# Fitting a minibinder to YdbC

A tryptophan, carried on a helix, sits among methionine, tyrosine and isoleucine side chains in a site on YdbC, an uncharacterized protein from Bacillus subtilis. The site spans helices and strands and includes several charged residues. The binder is a helical miniprotein of 76 residues.

Target sequence: MLIKKMICEVDAANAEAFAKAQSQWEALSHISGFIKQAGGWRKTIDEPLTAEIISVWENREAYDHFMENEHDSIYEENDQKAVILSIEVTVYEEDKPFVHDLLHNPDIRYEPNWTVLKA

Starting binder: SPKSLAENYEAPPGVSPEIAAEMRRYGEEMDRMSREELQEYADELAAEVERAPGVSPEEREQRRRALLELTIRLLF

Predicted starting complex, target first:
């Protein structure tokens, strides 16, 4: 499976706006080869706040097709870029048995509205 | 319609015209790259911002913000 992990730094004053924007990715549920997306806030009290988002794809080809053809229309409808201070993205392959733990990290306070499942 | 990084670049508040012009030149180069090349190049540009000598903390932060505005669509 292909994993995309996003780590975003966000000022606390913008946390609500970031969370609202991140909740607007439900169009992913209909994308070919998409499996699941979830995320939340790191439980630290450090500033700026840190959001972690993981998306899971069947394979690299499905992910690449999405990024090339379908991503930007969803992204451009969001004001999410306006509230992000920094981003780190890691894309890697992972075996199916280990995906559950990536989506159930005890150091993350998950936001239920950021969860998108394949329809 | 083409998704030109150079044509769509809008520098964030507080970015000098000189730095904004530098970002547009990067965008022009990136508009000619494959997606695989773009990720590697964006990572290299970010590393150059962090290691640039003789740059004040304020200018380095300005360059980080300017570069993020150029590259975030490719990353997020």
């Amino acid at each position: 499976m292909l994993i995309k992990k996003m780590i975003c730094e966000v000022d606390a004053a913008n946390a609500e706006a970031f969370a609202k924007a991140q909740s607007q990715w439900e169009a992913l549920s209909h994308i070919s080869g998409f499996i699941k997306q979830a995320g939340g806030w790191r439980k630290t009290i450090d500033e700026p706040l840190t959001a972690e988002i993981i998306s899971v794809w069947e394979n690299r080809e499905a992910y690449d097709h999405f990024m090339e053809n379908e991503h930007d229309s969803i992204y451009e409808e969001n004001d999410q870029k306006a509230v992000i201070l920094s981003i780190e993205v890691t894309v890697y392959e992972e075996d199916k048995p280990f995906v559950h733990d990536l989506l159930h990290n005890p150091d993350i306070r998950y936001e239920p509205n950021w969860t998108v499942l394949k329809a | 319609s083409p998704k030109s990084l150079a044509e769509n670049y809008e520098a964030p508040p507080g970015v000098s015209p000189e730095i904004a012009a530098e970002m547009r030149r990067y965008g022009e180069e990136m508009d000619r790259m494959s997606r695989e090349e773009l990720q590697e190049y964006a990572d290299e540009l970010a590393a150059e911002v962090e290691r640039a000598p003789g740059v004040s903390p304020e200018e380095r932060e300005q360059r980080r913000r300017a570069l993020l505005e150029l590259t975030i669509r490719l990353l997020f």

Every structure and every effect on binding described here is computed by prediction, and none is measured. Each trial makes substitutions in the parent, the best design so far, and they carry forward only where stated. Target residues are marked as such, and all others belong to the binder.

## Trial 1

Problem: Lys3 lies in a loop and makes no lasting contact with the target. How does the Lys3 to His variant fare compared with the parent?

Solution: It is predicted to fare about equally. His3 also stays clear of the target, which probably explains the indifference.

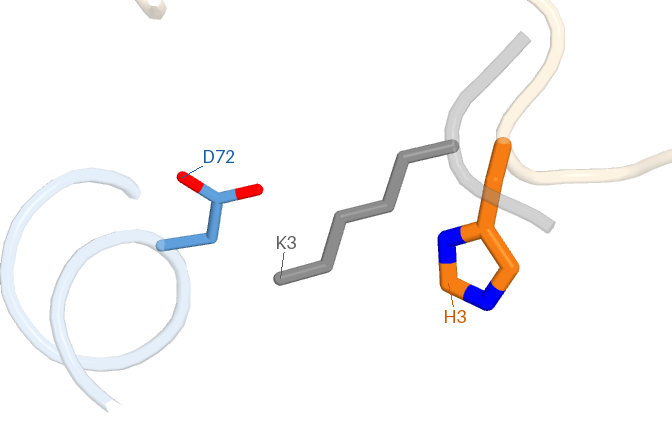
Lys3 to His beside target Asp72, with the old side chain in gray, the new one in orange and the target in blue. Here and below, any dashes link polar atoms that lie close in one sampled model; the discussion ignores those that don't recur across predictions.

## Trial 2

Problem: Arg35, in helix 2, rests against target Met67. In helix 3, Leu68 grazes target residues Ile84 through Ile87, and Leu74 grazes target Met67. Do Arg35 to Leu, Leu68 to Ile and Leu74 to Met push affinity up or down?

Solution: Down, by prediction. Leu35 lies against a different patch, target Val89, Thr90 and Val91. Ile68 meets target Leu85, and Met74 has no regular partner. Replacing a charge with a hydrophobic group may shift the binder, but no single substitution can be blamed.

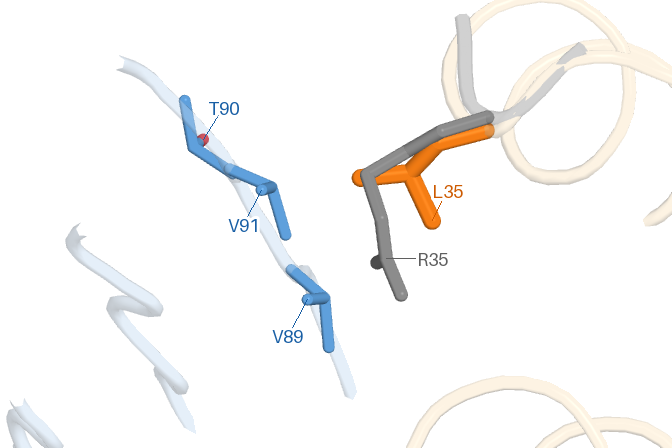
Arg35 to Leu with target Val89, Thr90 and Val91, the old binder overlaid on the new pose.

## Trial 3

Problem: Ile72, in helix 3, packs against target Lys81 and Ile84. What would you expect from Ile72 to Ser?

Solution: Expect weaker binding. Ser72 hydrogen-bonds to target Tyr75 but gives up the old contacts, and Phe76 loses its packing with target Met6 and Trp25. A small polar side chain probably cannot replace the nonpolar bulk that seats this helix.

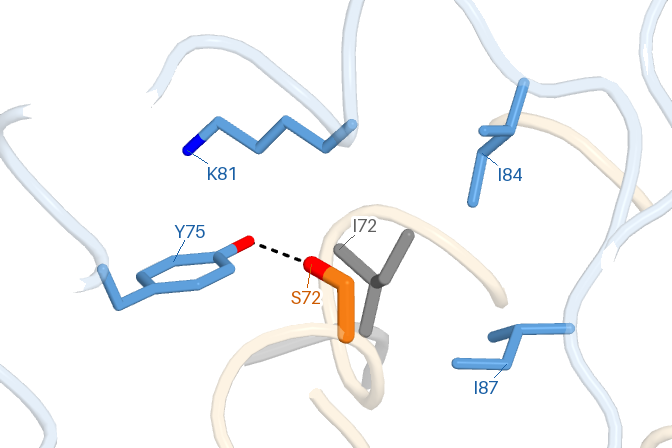
Ile72 to Ser among target Tyr75, Lys81, Ile84 and Ile87.

## Trial 4

Problem: Leu68 only brushes the target stretch from Ile84 through Ile87. Could Leu68 to Gln give a tighter hold?

Solution: No, the predicted hold is looser. Gln68 hydrogen-bonds to the backbone of target Ile84, while Leu75 comes away from target Ile87. The new bond may not repay the cost of removing an amide from water beside these largely nonpolar residues.

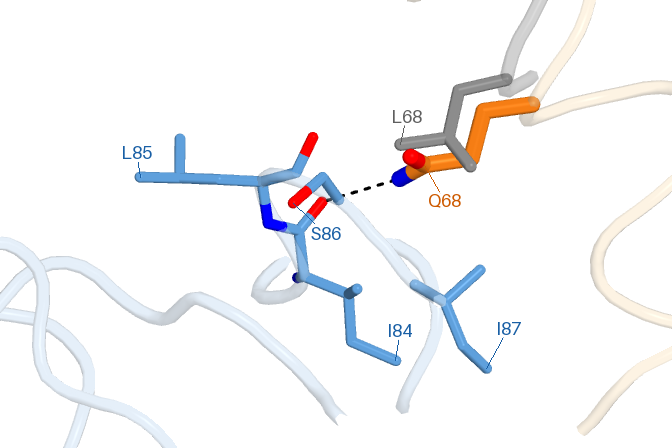
Leu68 to Gln along target Ile84, Leu85, Ser86 and Ile87.

## Trial 5

Problem: Arg35 touches target Met67, and Gln39, also in helix 2, skims target Val89. Leu75, in helix 3, packs against target Ile87 and makes a backbone hydrogen bond to target Lys4. Is combining Arg35 to Asp, Gln39 to Ile and Leu75 to Trp predicted to be an improvement?

Solution: No, a step backward. The binder cannot be placed reliably, so there are no contacts to interpret. The reversed charge or the bulky tryptophan could plausibly interfere, but the effects cannot be separated.

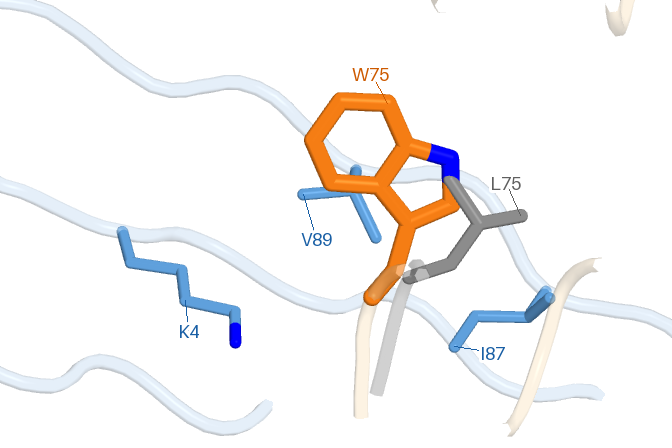
Leu75 to Trp with target Lys4, Ile87 and Val89.

## Trial 6

Problem: Lys3 has no settled partner, and Arg35 leans on target Met67. With Lys3 to Tyr and Arg35 to Phe, does the variant bind less or more avidly?

Solution: About equally avidly, as modelled. Tyr3 hydrogen-bonds to target Asp72, and Phe35 settles on target Val89 and Val91. Losses elsewhere, including the salt bridge from Glu69 to target Lys81, may offset these gains.

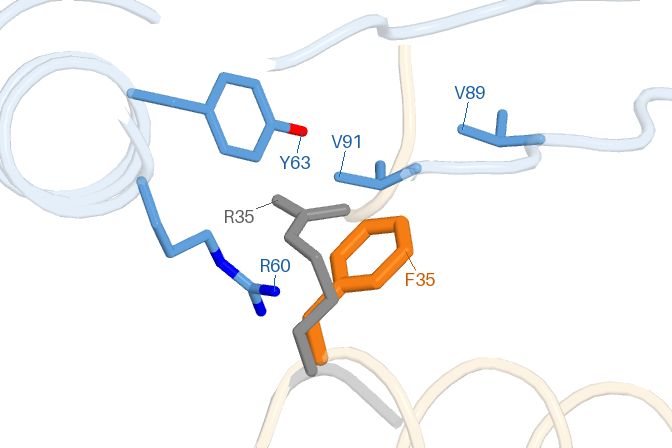
Arg35 to Phe with target Arg60, Tyr63, Val89 and Val91, the old binder overlaid on the new pose.

## Trial 7

Problem: Leu74 scarcely reaches target Met67. Phe76, the terminal residue, nestles among target Met6, Cys8, Trp25, Tyr75, Gln80, Ile84 and Ile87, with a backbone hydrogen bond to target Lys4. How does a variant with Leu74 to Tyr and Phe76 to Glu fare?

Solution: It fares worse in the prediction. Tyr74 remains peripheral. Glu76 makes backbone hydrogen bonds to target Lys4 and His71 but packs only against target Met6 and Trp25. A carboxylate likely suits this mostly hydrophobic pocket poorly, though it is not tested alone.

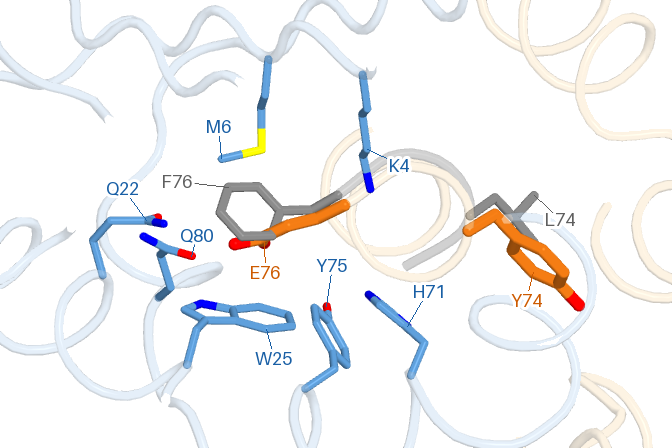
Phe76 to Glu and Leu74 to Tyr with target residues including Lys4, Met6, Trp25 and His71.

## Trial 8

Problem: Lys3 stays off the interface, while Ile72 contacts target Lys81 and Ile84. Do Lys3 to Pro and Ile72 to Leu move affinity up or down?

Solution: Neither direction, the prediction suggests. Pro3 finds no partner. Leu72 keeps the old contacts and adds target Tyr75 and Ile87, so leucine appears to fit, without a clear advantage in this pairing.

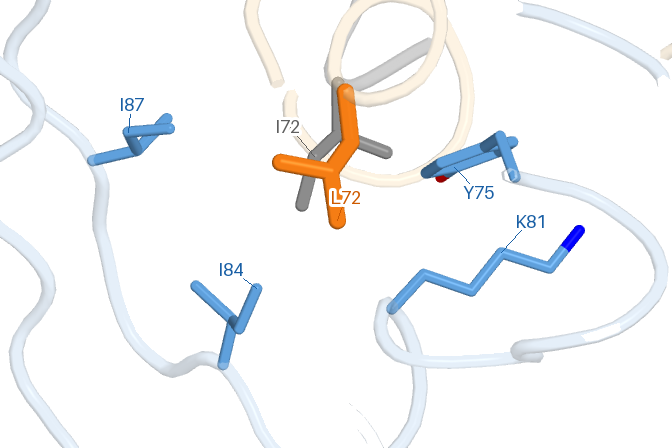
Ile72 to Leu among target Tyr75, Lys81, Ile84 and Ile87.

## Trial 9

Problem: Glu36, in helix 2, has no persistent target contact, and Ile72 sits against target Lys81 and Ile84. What would you expect from Glu36 to Arg together with Ile72 to Leu?

Solution: Expect stronger binding, and this variant becomes the parent. Arg36 forms a salt bridge with target Asp64 and lies against target Arg60 despite their like charges. Leu72 again adds target Tyr75 and Ile87. Trial 8 hints that the arginine makes the difference, although it may need the leucine.

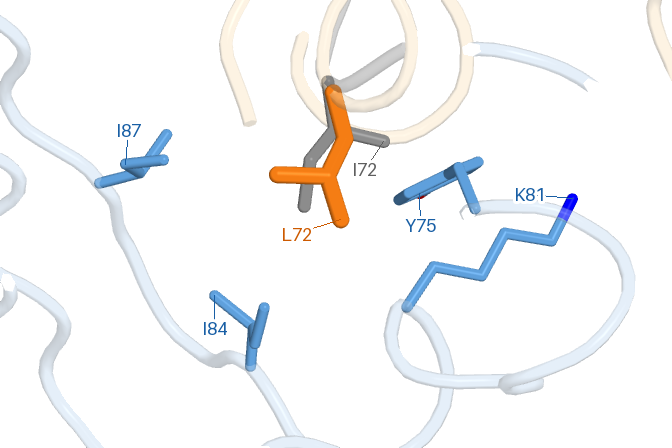
Ile72 to Leu with target Tyr75, Lys81, Ile84 and Ile87.

## Trial 10

Problem: Pro2, in the opening loop, makes no regular contact with the target. Could Pro2 to Arg tighten the hold?

Solution: No, the modelled hold stays similar. Arg2 forms a salt bridge with target Glu68, but Arg35 loses its packing there and its bridge to target Asp72. One arginine seems to gain at the other's expense.

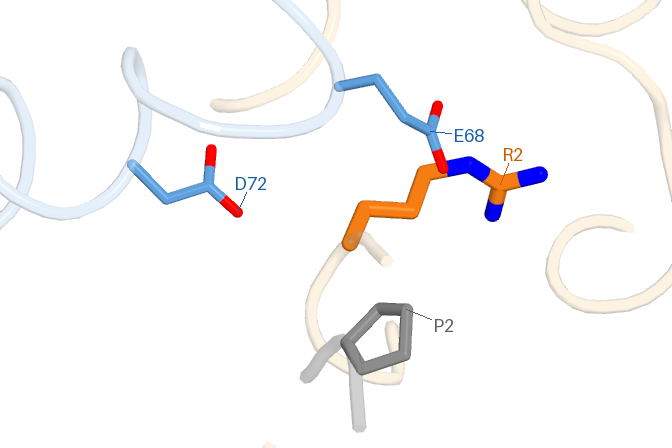
Pro2 to Arg with target Glu68 and Asp72, the old binder overlaid on the new pose.

## Trial 11

Problem: Arg35 now engages target Met67, Glu68 and Asp72. Leu75 covers target Ile87, and Phe76 fills the pocket at target Trp25. Do Arg35 to Tyr, Leu75 to Asp and Phe76 to Glu improve on the parent?

Solution: No, a large step backward is predicted, and no trustworthy binding arrangement emerges. Adjacent acids replacing hydrophobic side chains would probably be costly to bury, and losing Arg35 may add to the damage.

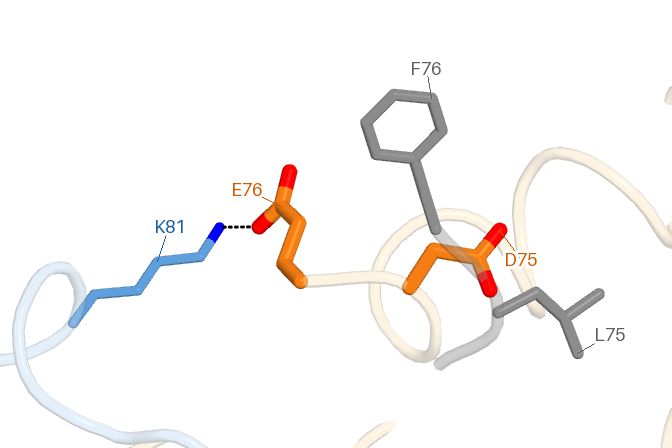
Phe76 to Glu and Leu75 to Asp with target Lys81, the old binder overlaid on the new pose.

## Trial 12

Problem: In helix 2, Gln39 lightly touches target Tyr63, Val89 and Val91, while Asp43 has no stable partner. With Gln39 to Gly and Asp43 to Glu, does the variant bind less or more avidly?

Solution: About equally avidly, by computation. Gly39 loses touch with the target, and Glu43 just reaches target Val89 and Val91. Such glancing contacts probably contribute little.

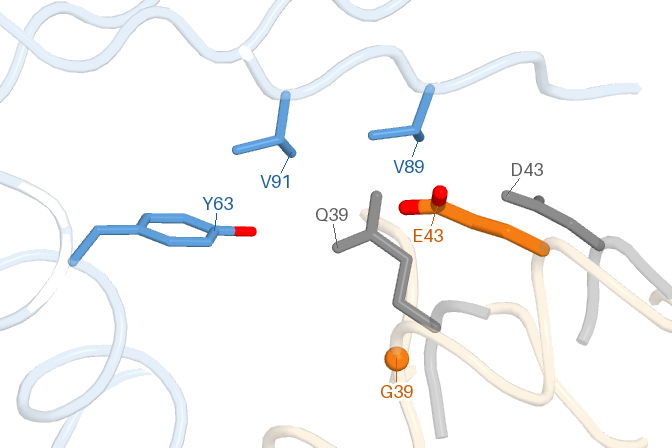
Gln39 to Gly and Asp43 to Glu with target Tyr63, Val89 and Val91.

## Trial 13

Problem: Pro53 lies in a loop off the interface, and Leu72 contacts target Tyr75, Lys81, Ile84 and Ile87. How does a variant with Pro53 to Glu and Leu72 to Ile fare?

Solution: It is predicted to fare about equally. Glu53 stays unengaged, and Ile72 retains only target Ile84. As in trial 8, either isomer seems to supply enough nonpolar bulk.

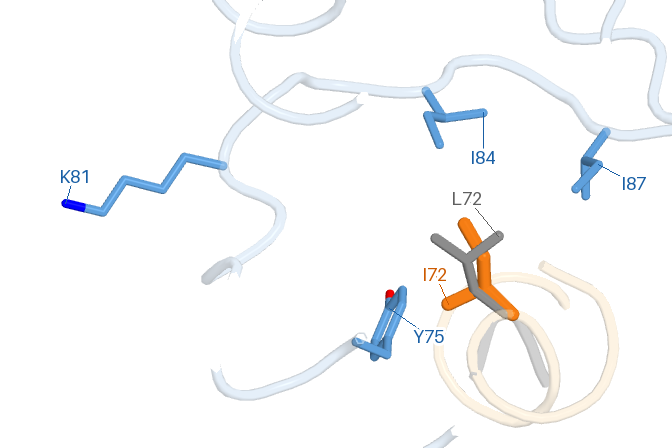
Leu72 to Ile among target Tyr75, Lys81, Ile84 and Ile87.

## Trial 14

Problem: Pro2 has no fixed partner, whereas Glu69, in helix 3, forms a salt bridge with target Lys81. Do Pro2 to Lys and Glu69 to Ala push affinity up or down?

Solution: Predicted affinity moves in neither direction. Neither new residue holds on to the target. The bridge appears dispensable, perhaps because water competes well for those charges.

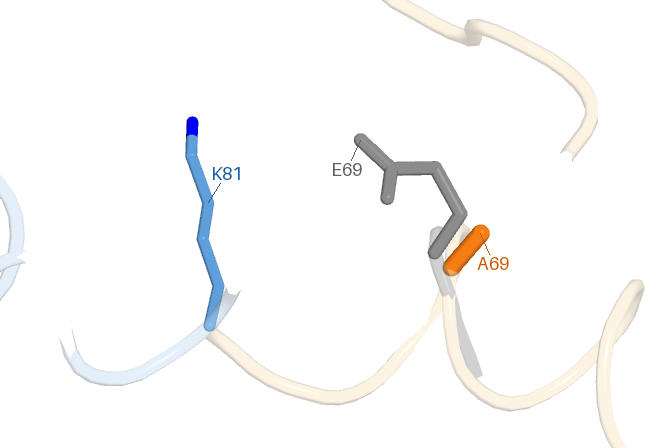
Glu69 to Ala beside target Lys81.

## Trial 15

Problem: Leu72 sits among target Tyr75, Lys81, Ile84 and Ile87. What would you expect from Leu72 to Met?

Solution: Expect weaker binding. Met72 touches the same residues, so its own contacts do not explain the result. Elsewhere, Arg36 leaves target Arg60 and Leu68 leaves target Leu85, but that also happens without penalty in trials 13 and 14. Flexible methionine may cost more to fix in place than branched leucine or isoleucine.

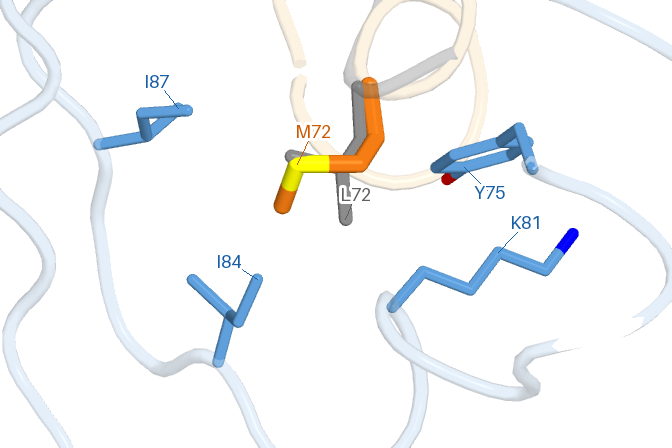
Leu72 to Met among target Tyr75, Lys81, Ile84 and Ile87.

## Trial 16

Problem: Asp43 and Ala46, in helix 2, make no lasting target contact, and Glu69 pairs with target Lys81. Could Asp43 to Asn, Ala46 to Lys and Glu69 to Ala give a tighter hold?

Solution: Yes, a tighter hold is predicted, and all three pass into the new parent. Lys46 hydrogen-bonds to the backbone of target Ile87, Asn43 grazes target Val89, and Ala69 gives up the bridge. Lysine's reach to the strand may help, as may shedding negative charge near a site with several acids, but no substitution is isolated.

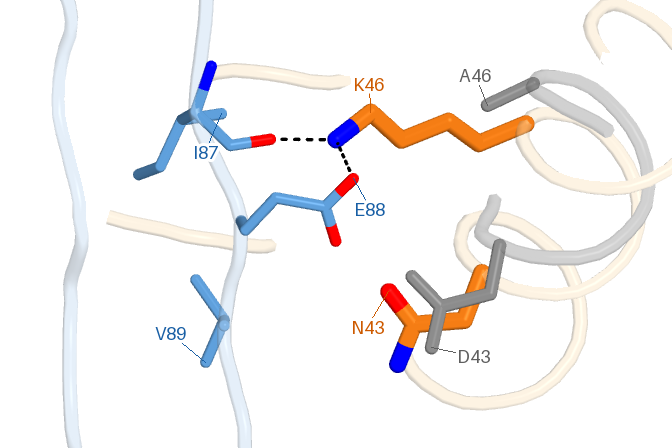
Ala46 to Lys and Asp43 to Asn with target Ile87, Glu88 and Val89.

## Trial 17

Problem: Arg73, in helix 3, packs against target Asp72 and Tyr75 and forms a salt bridge with that aspartate. Is Arg73 to Lys predicted to be an improvement?

Solution: Yes, an improvement, and it becomes the parent. Lys73 keeps the packing and bridges to target Glu76 instead, while Leu72 loses touch with target Tyr75. Arginine also reaches that glutamate in the starting design, so the bridge alone is an unlikely explanation. Lysine's smaller charged group may simply fit better.

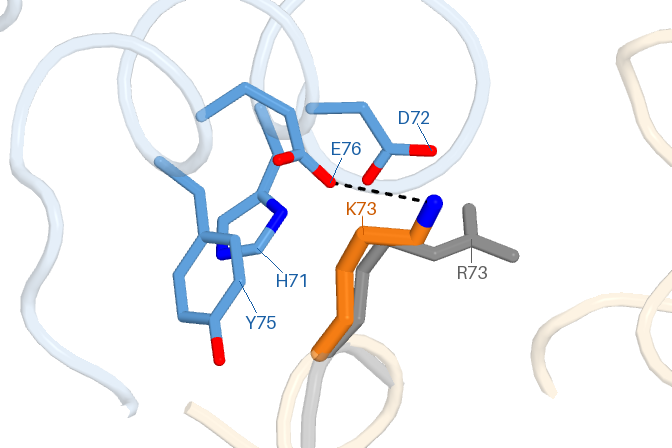
Arg73 to Lys with target His71, Asp72, Tyr75 and Glu76.

## Trial 18

Problem: Pro2 remains unengaged, while Lys73 lies against target Asp72 and Tyr75 and pairs with target Glu76. With Pro2 to Arg and Lys73 to Arg, does the variant bind less or more avidly?

Solution: Less avidly, as modelled. Arg2 only skims target Asp72. Arg73 bridges to target Asp72 and Glu76, but Arg35 loses a hydrogen bond to target His71 and Leu68 leaves target Leu85. Trials 10 and 17 point to position 73 as the likelier cause, despite its added salt bridge.

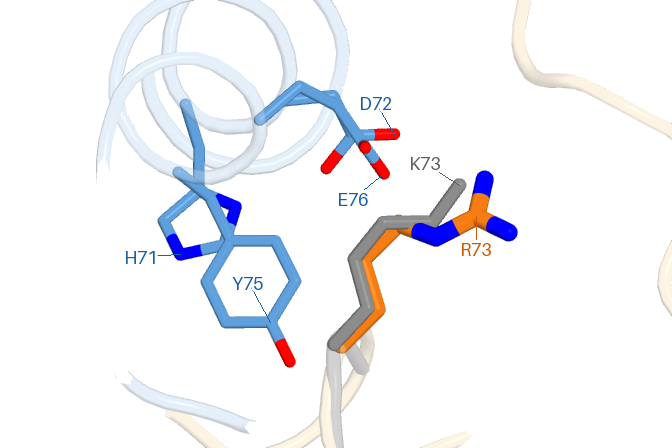
Lys73 to Arg with target His71, Asp72, Tyr75 and Glu76.

## Trial 19

Problem: Phe76 occupies the pocket lined by target Met6, Cys8, Trp25, Tyr75, Gln80, Ile84 and Ile87. How does the Phe76 to Thr variant fare?

Solution: It is predicted to fare worse. Thr76 preserves the backbone hydrogen bond to target Lys4 but packs only against target Met6 and Tyr75. Lys46 also loses its bond to target Ile87. Threonine is probably too small to fill the space the ring leaves.

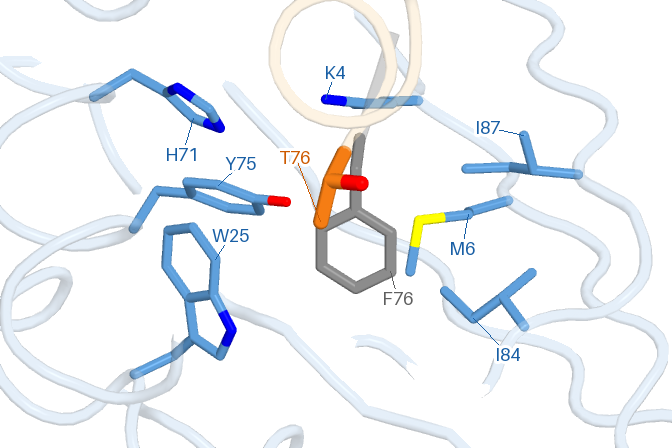
Phe76 to Thr with target residues including Lys4, Met6, Trp25 and Tyr75.

## The resulting design

The best design is the variant from trial 17, predicted to bind far better than the start. It carries Glu36 to Arg, Asp43 to Asn, Ala46 to Lys, Glu69 to Ala, Ile72 to Leu and Arg73 to Lys.

Final binder: SPKSLAENYEAPPGVSPEIAAEMRRYGEEMDRMSRRELQEYANELKAEVERAPGVSPEEREQRRRALLALTLKLLF

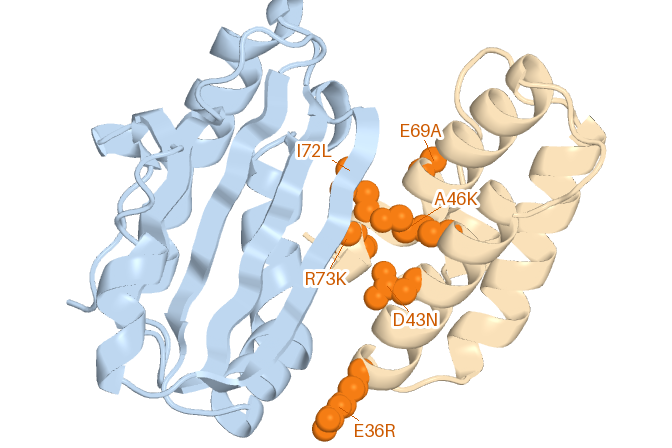
The final complex, with the target in pale blue, the binder in pale orange and side chains that differ from the start as orange spheres.

## What YdbC wants from a binder

The predictions favor a hydrophobic interface built from helix 3 and the binder's terminus. Phe76 puts an aromatic ring beside target Trp25, Leu75 covers target Ile87, and both make backbone hydrogen bonds to target Lys4. Position 72 does best with leucine or isoleucine, and position 68 prefers leucine to glutamine.

Around this core, the predictions favor positive side chains. Lysine outranks arginine at position 73, facing target Asp72 and Glu76. Arg35 engages target Met67, Glu68, His71 and Asp72, although one variant with phenylalanine there holds level. Arg36 and Lys46 belong to favorable combinations, with their individual shares unresolved. Positions 2, 3, 39, 53 and 69 appear more tolerant.

The predictions argue against acids at positions 75 and 76, a small residue at 76, serine or methionine at 72, and trading nonpolar packing for an isolated hydrogen bond.